Mutating a nanobody against an RCK C-terminal domain-containing protein

The target is an RCK C-terminal domain-containing protein from Bacillus thuringiensis: MSIFLGLVEPKALETIEMVFKGITIECFKVKNKALAAEKTIGQLEIRKIYNVTVIAIIRENMKKLFNPGPELVIEEGDMLVVPVERNEVKKLINELLSNRGD

The starting nanobody, numbered sequentially along its chain: QVQLQESGGGLVQAGGSLRLSCAKSGRTDGIRAMGWFRQAPGKEREFVAAIVLRLGKTNYADSVKGRFTILRDKGMNTAYLQMNSLEPEDTAVYYCAAGRLPSFLPENFDFWGQGTQVTVSS

All structures and binding effects described here are computed, and none is measured.

The first design makes L101->N + P102->L + S103->K in the binder's CDR3, and predicted affinity is much lower than for the start. Originally, L101 lies against target L35, K39 and L44, P102 rests on target L96, and S103 hydrogen-bonds to target E45. The mutant cannot be placed reliably, so its contacts are unknown. A polar asparagine seems a poor match for that largely hydrophobic patch, though any of the three mutations could be responsible.

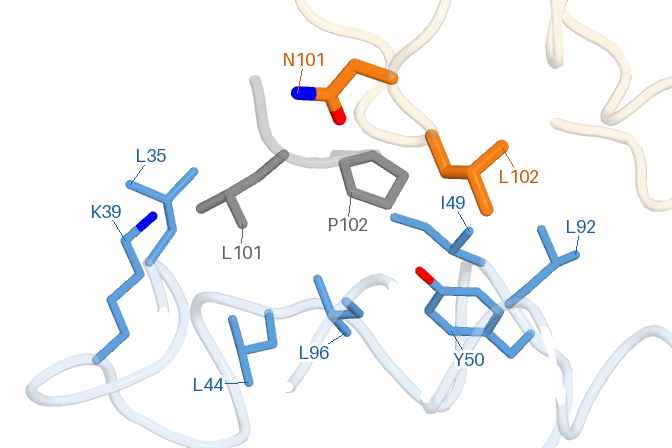
P102->L and L101->N near target L35, K39, L44 and L96, with old side chains gray, new ones orange and target residues blue. Each close-up shows one of several predicted models, with close polar atoms joined by dashes; the text follows the consensus of the predictions, so the two can differ.

With L55->V + N59->W + L101->V, predicted affinity is again far lower, and the binding mode is uncertain. In the starting CDR2, L55 covers target I49, Y50 and L92, while N59 hydrogen-bonds to target K48. Valine shortens the reach of both leucines, and tryptophan replaces a small polar partner for the lysine with a bulky ring, all plausible costs.

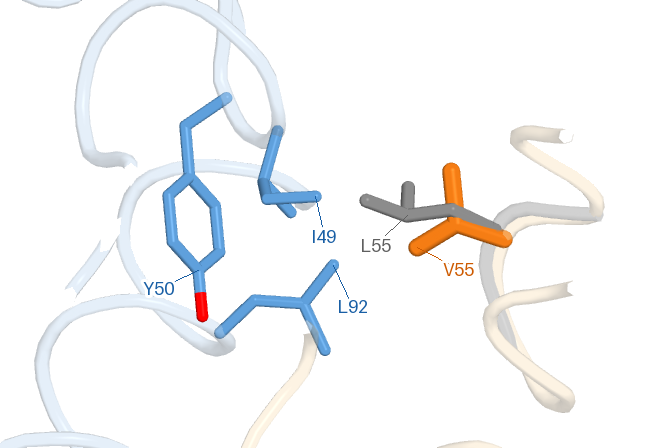
L55->V beside target I49, Y50 and L92, with the variant laid onto the earlier design's pose.

F104->G + L105->I also gives much lower predicted affinity, with no dependable model of the complex. Both original residues hydrogen-bond to target E45 through their backbones. The F104 ring lies on target E45, K48 and I49, and L105 on target Q43 and E45. Glycine removes the ring and loosens the chain, while isoleucine branches close to the backbone, so both packing and hydrogen-bond geometry may suffer.

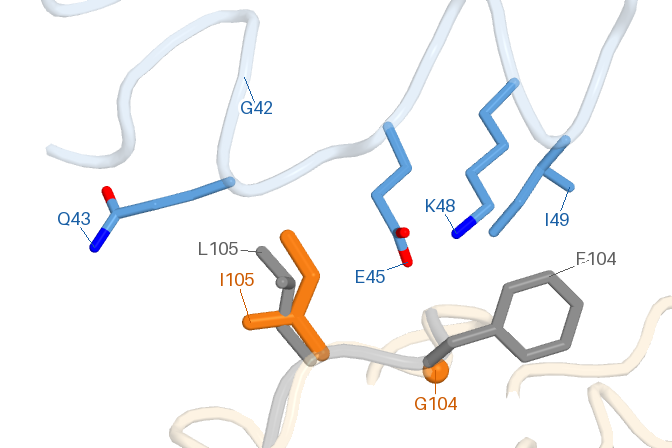
L105->I and F104->G near target Q43, E45, K48 and I49.

Predicted affinity is far lower for R54->A + L105->E. Alanine in CDR2 still touches target L92 but gives up the arginine's salt bridge to target E95. E105 keeps the backbone hydrogen bond to target E45, yet loses the packing on target Q43 and brings its own negative charge close to E45. That repulsion is a likely contributor.

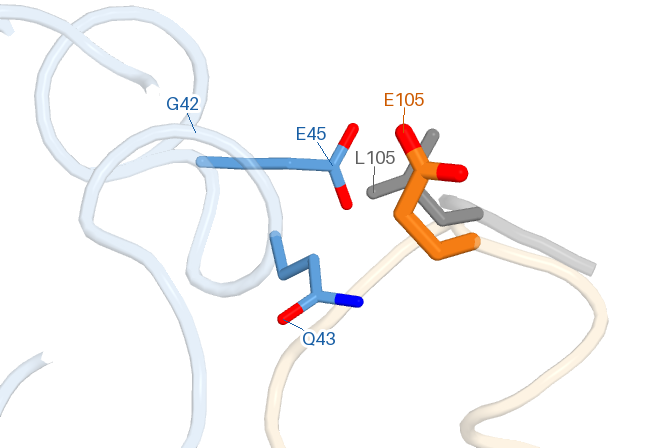
L105->E beside target G42, Q43 and E45.

Next comes L101->F + N108->E, whose predicted affinity is much lower. Locally it looks reasonable: F101 keeps the leucine's partners and adds target L96, and E108 trades hydrogen bonds to target K39 and the Q43 backbone for a salt bridge with K39. Elsewhere, binder K57 loses its hydrogen bond to the backbone of target K48, and binder R100 its bond to the backbone of target G101. The larger ring may be shifting the whole nanobody.

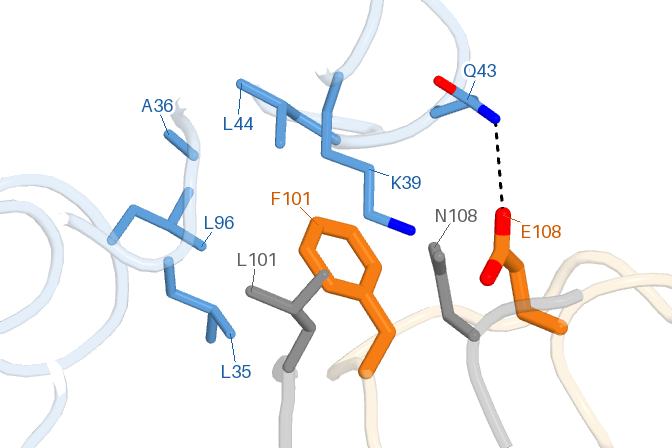
L101->F and N108->E among target L35, K39, Q43, L44 and L96.

For L55->T + R100->S + L105->M, predicted affinity is far lower too. Methionine reproduces the contacts of L105, but T55 retains only target Y50, and S100 merely grazes target L35 where arginine bonded to the target G101 backbone. Binder R32 gains contact with target L35, R54 shifts from target L92 toward E95, and K57 releases the target K48 backbone. The shorter side chains at 55 and 100 seem the likelier problem.

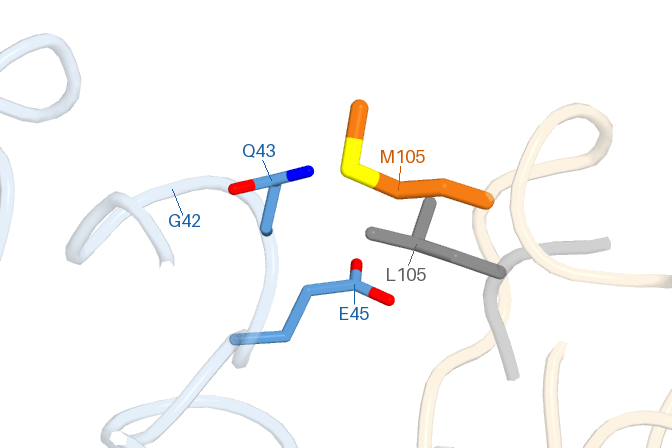
L105->M beside target G42, Q43 and E45.

The pair F104->I + N108->Y has much lower predicted affinity and no trustworthy pose. Isoleucine is hydrophobic but lacks the flat face that F104 lays over target K48 and I49. Tyrosine is probably too long to make the hydrogen bonds of N108 to target K39 and Q43. The start remains the running best.

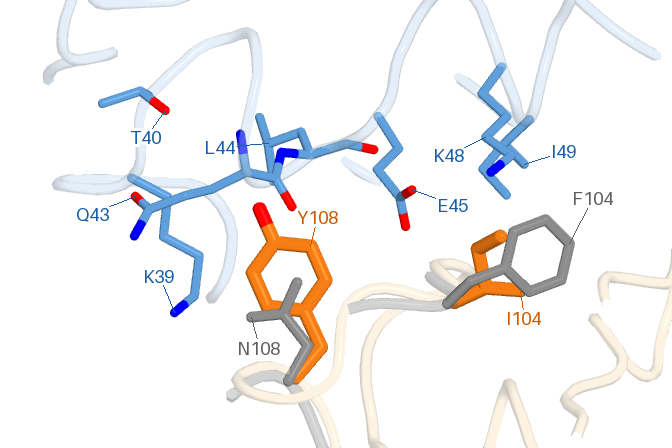
N108->Y and F104->I near target K39, Q43, E45, K48 and I49, with the variant laid onto the earlier design's pose.

With G30->R + R54->S, predicted affinity is higher. G30 in CDR1 had no lasting contact, whereas arginine reaches the target's C-terminal tail and hydrogen-bonds to the backbone of target R100 and D102. The binder's own R100 also gains packing on target L35. S54 only brushes target L92 and has no salt bridge to target E95, so that bridge appears dispensable. The new hold on the tail plausibly explains the gain, and both mutations carry forward in the running best.

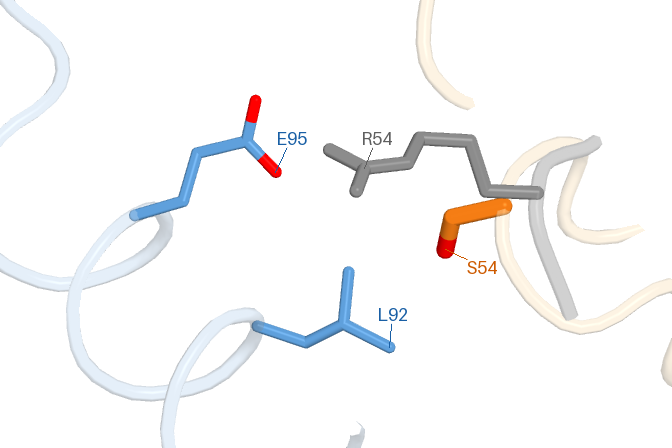
R54->S beside target L92 and E95.

On this background, S54->I + F104->L has lower predicted affinity. I54 restores packing on target L92, and L104 keeps the phenylalanine's contacts with target E45, K48 and I49. Binder K57, however, loses its hydrogen bond to the target I49 backbone. Leucine may fill the site less well than a ring, though the contacts only partly explain the result.

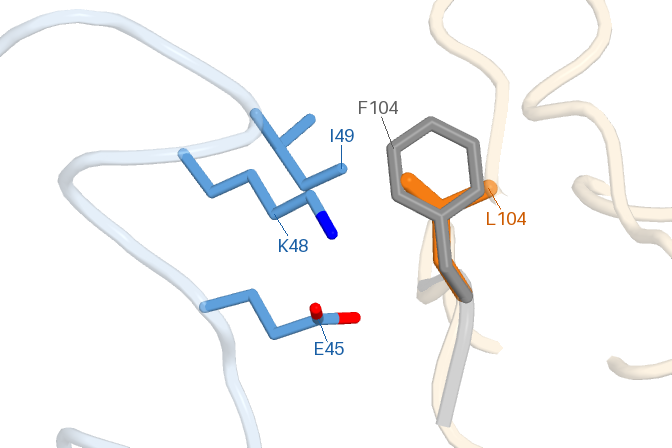
F104->L against target E45, K48 and I49.

Predicted affinity is much lower after V52->W + R100->Q + L105->N, and the nanobody's placement is in doubt. V52 in CDR2 sits against target I49, where tryptophan may not fit. Glutamine shortens the side chain that spans target L35 and G101, and asparagine offers less nonpolar surface than L105 to target Q43 and E45.

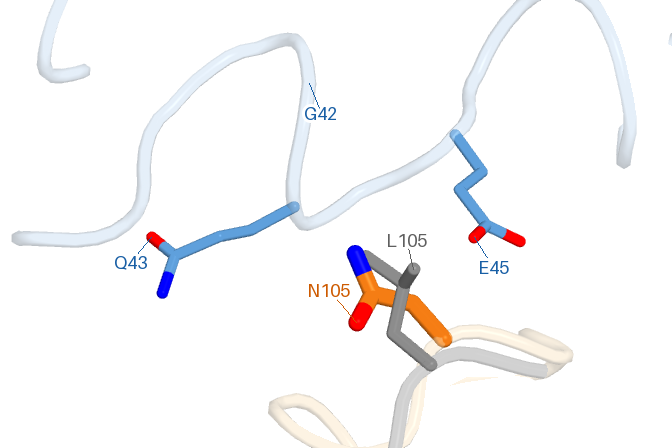
L105->N beside target G42, Q43 and E45.

K57->Y + L101->V leaves predicted affinity lower than the running best. K57 lay along target I49 and hydrogen-bonded to the backbone of target K48 and I49, whereas tyrosine only skims target I49 and R86. V101 likewise makes glancing contact where leucine sat firmly on target L35 and K39. Binder V52 and P102 also lose their packing, suggesting that the interface loosens across both loops.

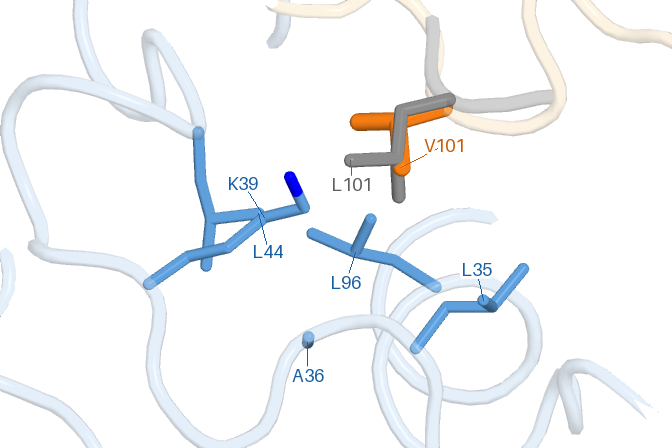
L101->V among target L35, K39, L44 and L96.

The design S103->F + L105->K + E107->Q comes out with lower predicted affinity. F103 packs against target L44 and E45 but cannot offer serine's hydrogen bond. K105 keeps the leucine's contacts without forming a salt bridge to target E45. Q107 loses the glutamate's bond to target Q43, and binder N108 lets go of target K39 and Q43. Binder R100 gains a backbone bond to target N99, while V52 leaves target I49. The added packing apparently does not repay the lost polar contacts.

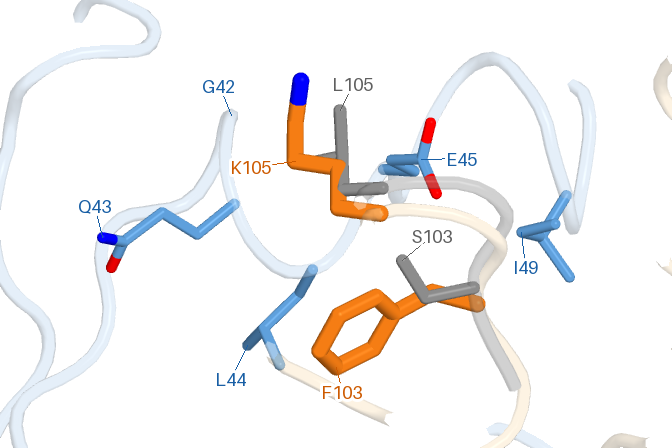
L105->K and S103->F near target Q43, L44, E45 and I49.

Predicted affinity is far lower with R32->N + P102->V + E107->I. In the running best, R32 of CDR1 forms a salt bridge with target E95, which asparagine can hardly reach. V102 moves from target L96 to I49 and Y50, and I107 no longer engages target Q43. Binder R30 picks up target N99, but V52 and L55 come off target I49 and K57 off the target K48 backbone. The lost salt bridge and the displacement at 102 are both candidate causes.

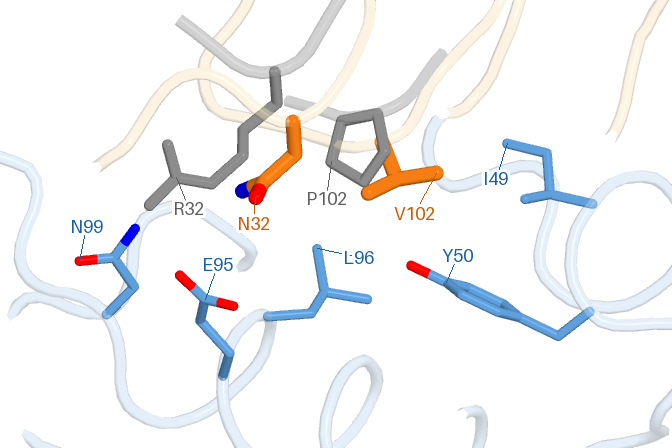
P102->V and R32->N near target I49, Y50, E95, L96 and N99.

R30->Y + P102->W + E107->K gives higher predicted affinity. Where proline touched only target L96, tryptophan spreads over target E95, L96 and N99. Y30 replaces the arginine's hydrogen bonds with packing on target G101 and D102, and K107 lies against target Q43 instead of bonding to it. Binder R27 now hydrogen-bonds to the target D102 backbone, and binder R100 engages target N99 and G101.

CDR2 gives up the same contacts as in the previous design, so those losses are evidently tolerable. Broader coverage of the target's last helix and tail probably outweighs them, although no single mutation can take the credit. All three are kept in the new running best.

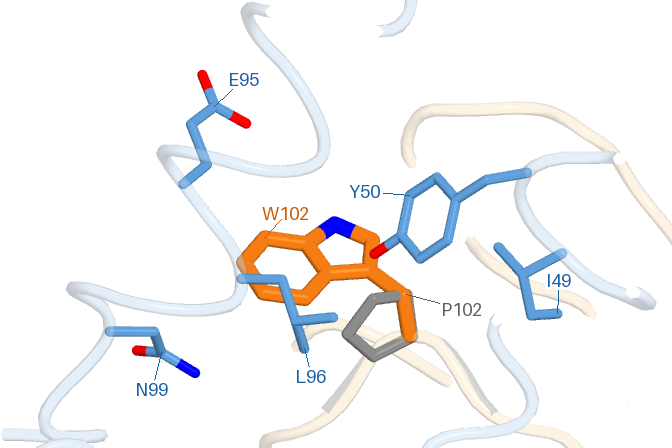
P102->W near target E95, L96 and N99.

Against that design, V52->A + F104->Y has much lower predicted affinity and no reliable pose. V52 by now hardly touches target I49, so alanine removes little direct contact, though it could alter the support for CDR2. Tyrosine adds a hydroxyl to the ring lying on target K48 and I49, where there may be neither room nor a partner for it.

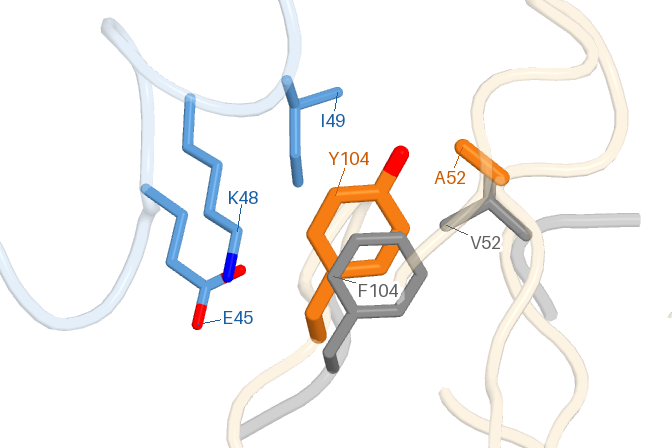
F104->Y and V52->A near target E45, K48 and I49.

With L101->A + F104->R, predicted affinity is far lower and the pose is unresolved. Alanine removes most of the side chain that fills the patch of target L35, K39 and L44. Arginine puts a positive charge where the phenylalanine lay against target K48. Two hydrophobic anchors are probably weakened at once.

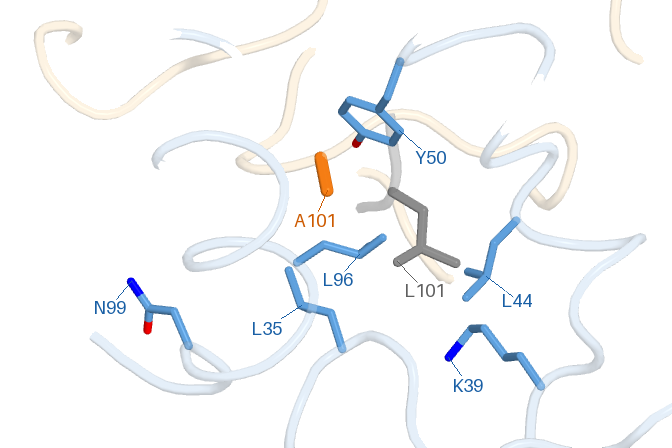
L101->A among target L35, K39, L44 and L96.

Y30->L + K57->W + K107->N also has much lower predicted affinity, without a convincing bound model. Leucine takes away the ring resting on target G101 and D102, and asparagine shortens the side chain lying on target Q43. Tryptophan lacks the flexible amine with which K57 reaches the target I49 backbone, as did the tyrosine tried earlier.

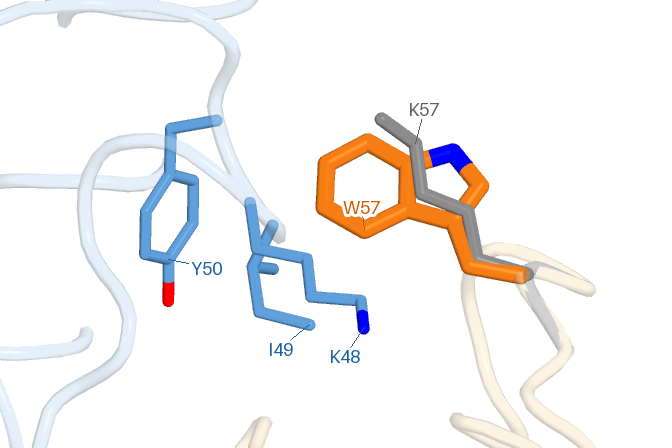
K57->W beside target K48, I49 and Y50, with the variant laid onto the earlier design's pose.

For R100->F + L101->Y, predicted affinity is far lower, and the complex is too uncertain to read contacts from. Binder R100 had stretched between target L35 and G101 while its backbone bonded to target N99. Adjacent rigid rings may be hard to accommodate here, and tyrosine also brings a hydroxyl to the leucine's hydrophobic patch.

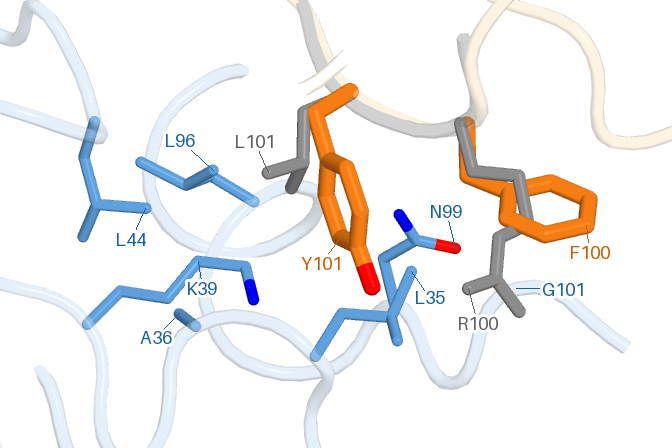
L101->Y and R100->F near target L35, K39, L44, N99 and G101, with the variant laid onto the earlier design's pose.

Predicted affinity is much lower for N59->Y + R100->K + L101->I, again with no secure pose. Lysine keeps the charge at 100 and isoleucine the size at 101, but both change the shape presented around target L35. Tyrosine may also disrupt the hydrogen bond from N59 to target K48, so the conservative mutations are not necessarily to blame.

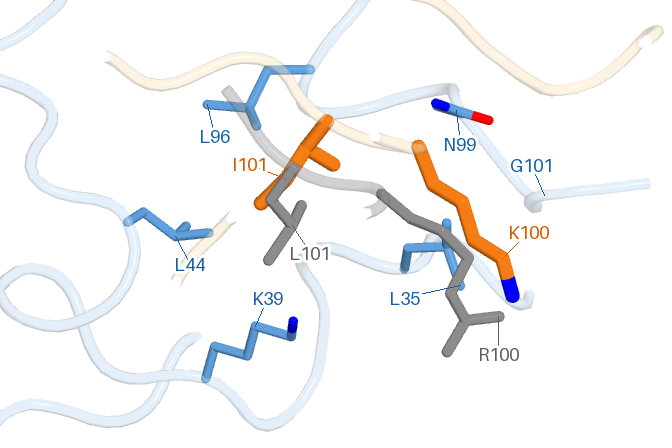
L101->I and R100->K near target L35, K39, L44, N99 and G101.

The best design overall carries G30->Y + R54->S + P102->W + E107->K relative to the start, with much higher predicted affinity and a confidently modelled interface: QVQLQESGGGLVQAGGSLRLSCAKSGRTDYIRAMGWFRQAPGKEREFVAAIVLSLGKTNYADSVKGRFTILRDKGMNTAYLQMNSLEPEDTAVYYCAAGRLWSFLPKNFDFWGQGTQVTVSS

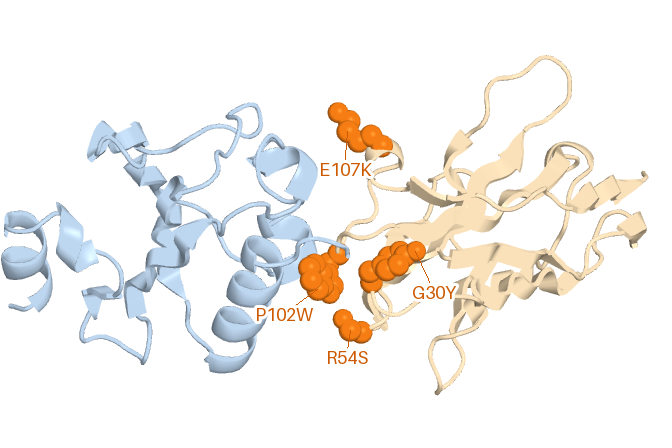
The whole final complex, with the target pale blue, the binder pale orange and side chains that differ from the start as orange spheres.

For this target, the predictions favor a CDR3 with well-fitted hydrophobic anchors: leucine at 101 on target L35, K39 and L44, and phenylalanine at 104 on target K48 and I49. Every design replacing either has lower predicted affinity, although other mutations always came along. Between and beside them, target E45 takes hydrogen bonds from S103 and the backbones of 104 and 105, while L105, K107 and N108 hold target Q43. In CDR2, the favored residues are leucine at 55 on target L92, lysine at 57 for the target I49 backbone, and asparagine at 59 for target K48. Position 54 can be a small serine.

Both predicted gains come with more contact at the target's C-terminal end, best covered here by tryptophan at 102 and tyrosine at 30, supported by the binder's R27 and R100. The predictions argue against a negative charge next to target E45, bulky aromatics at binder 52, 57 or 59, and reshaping the anchors at 101 and 104, even with chemically similar side chains.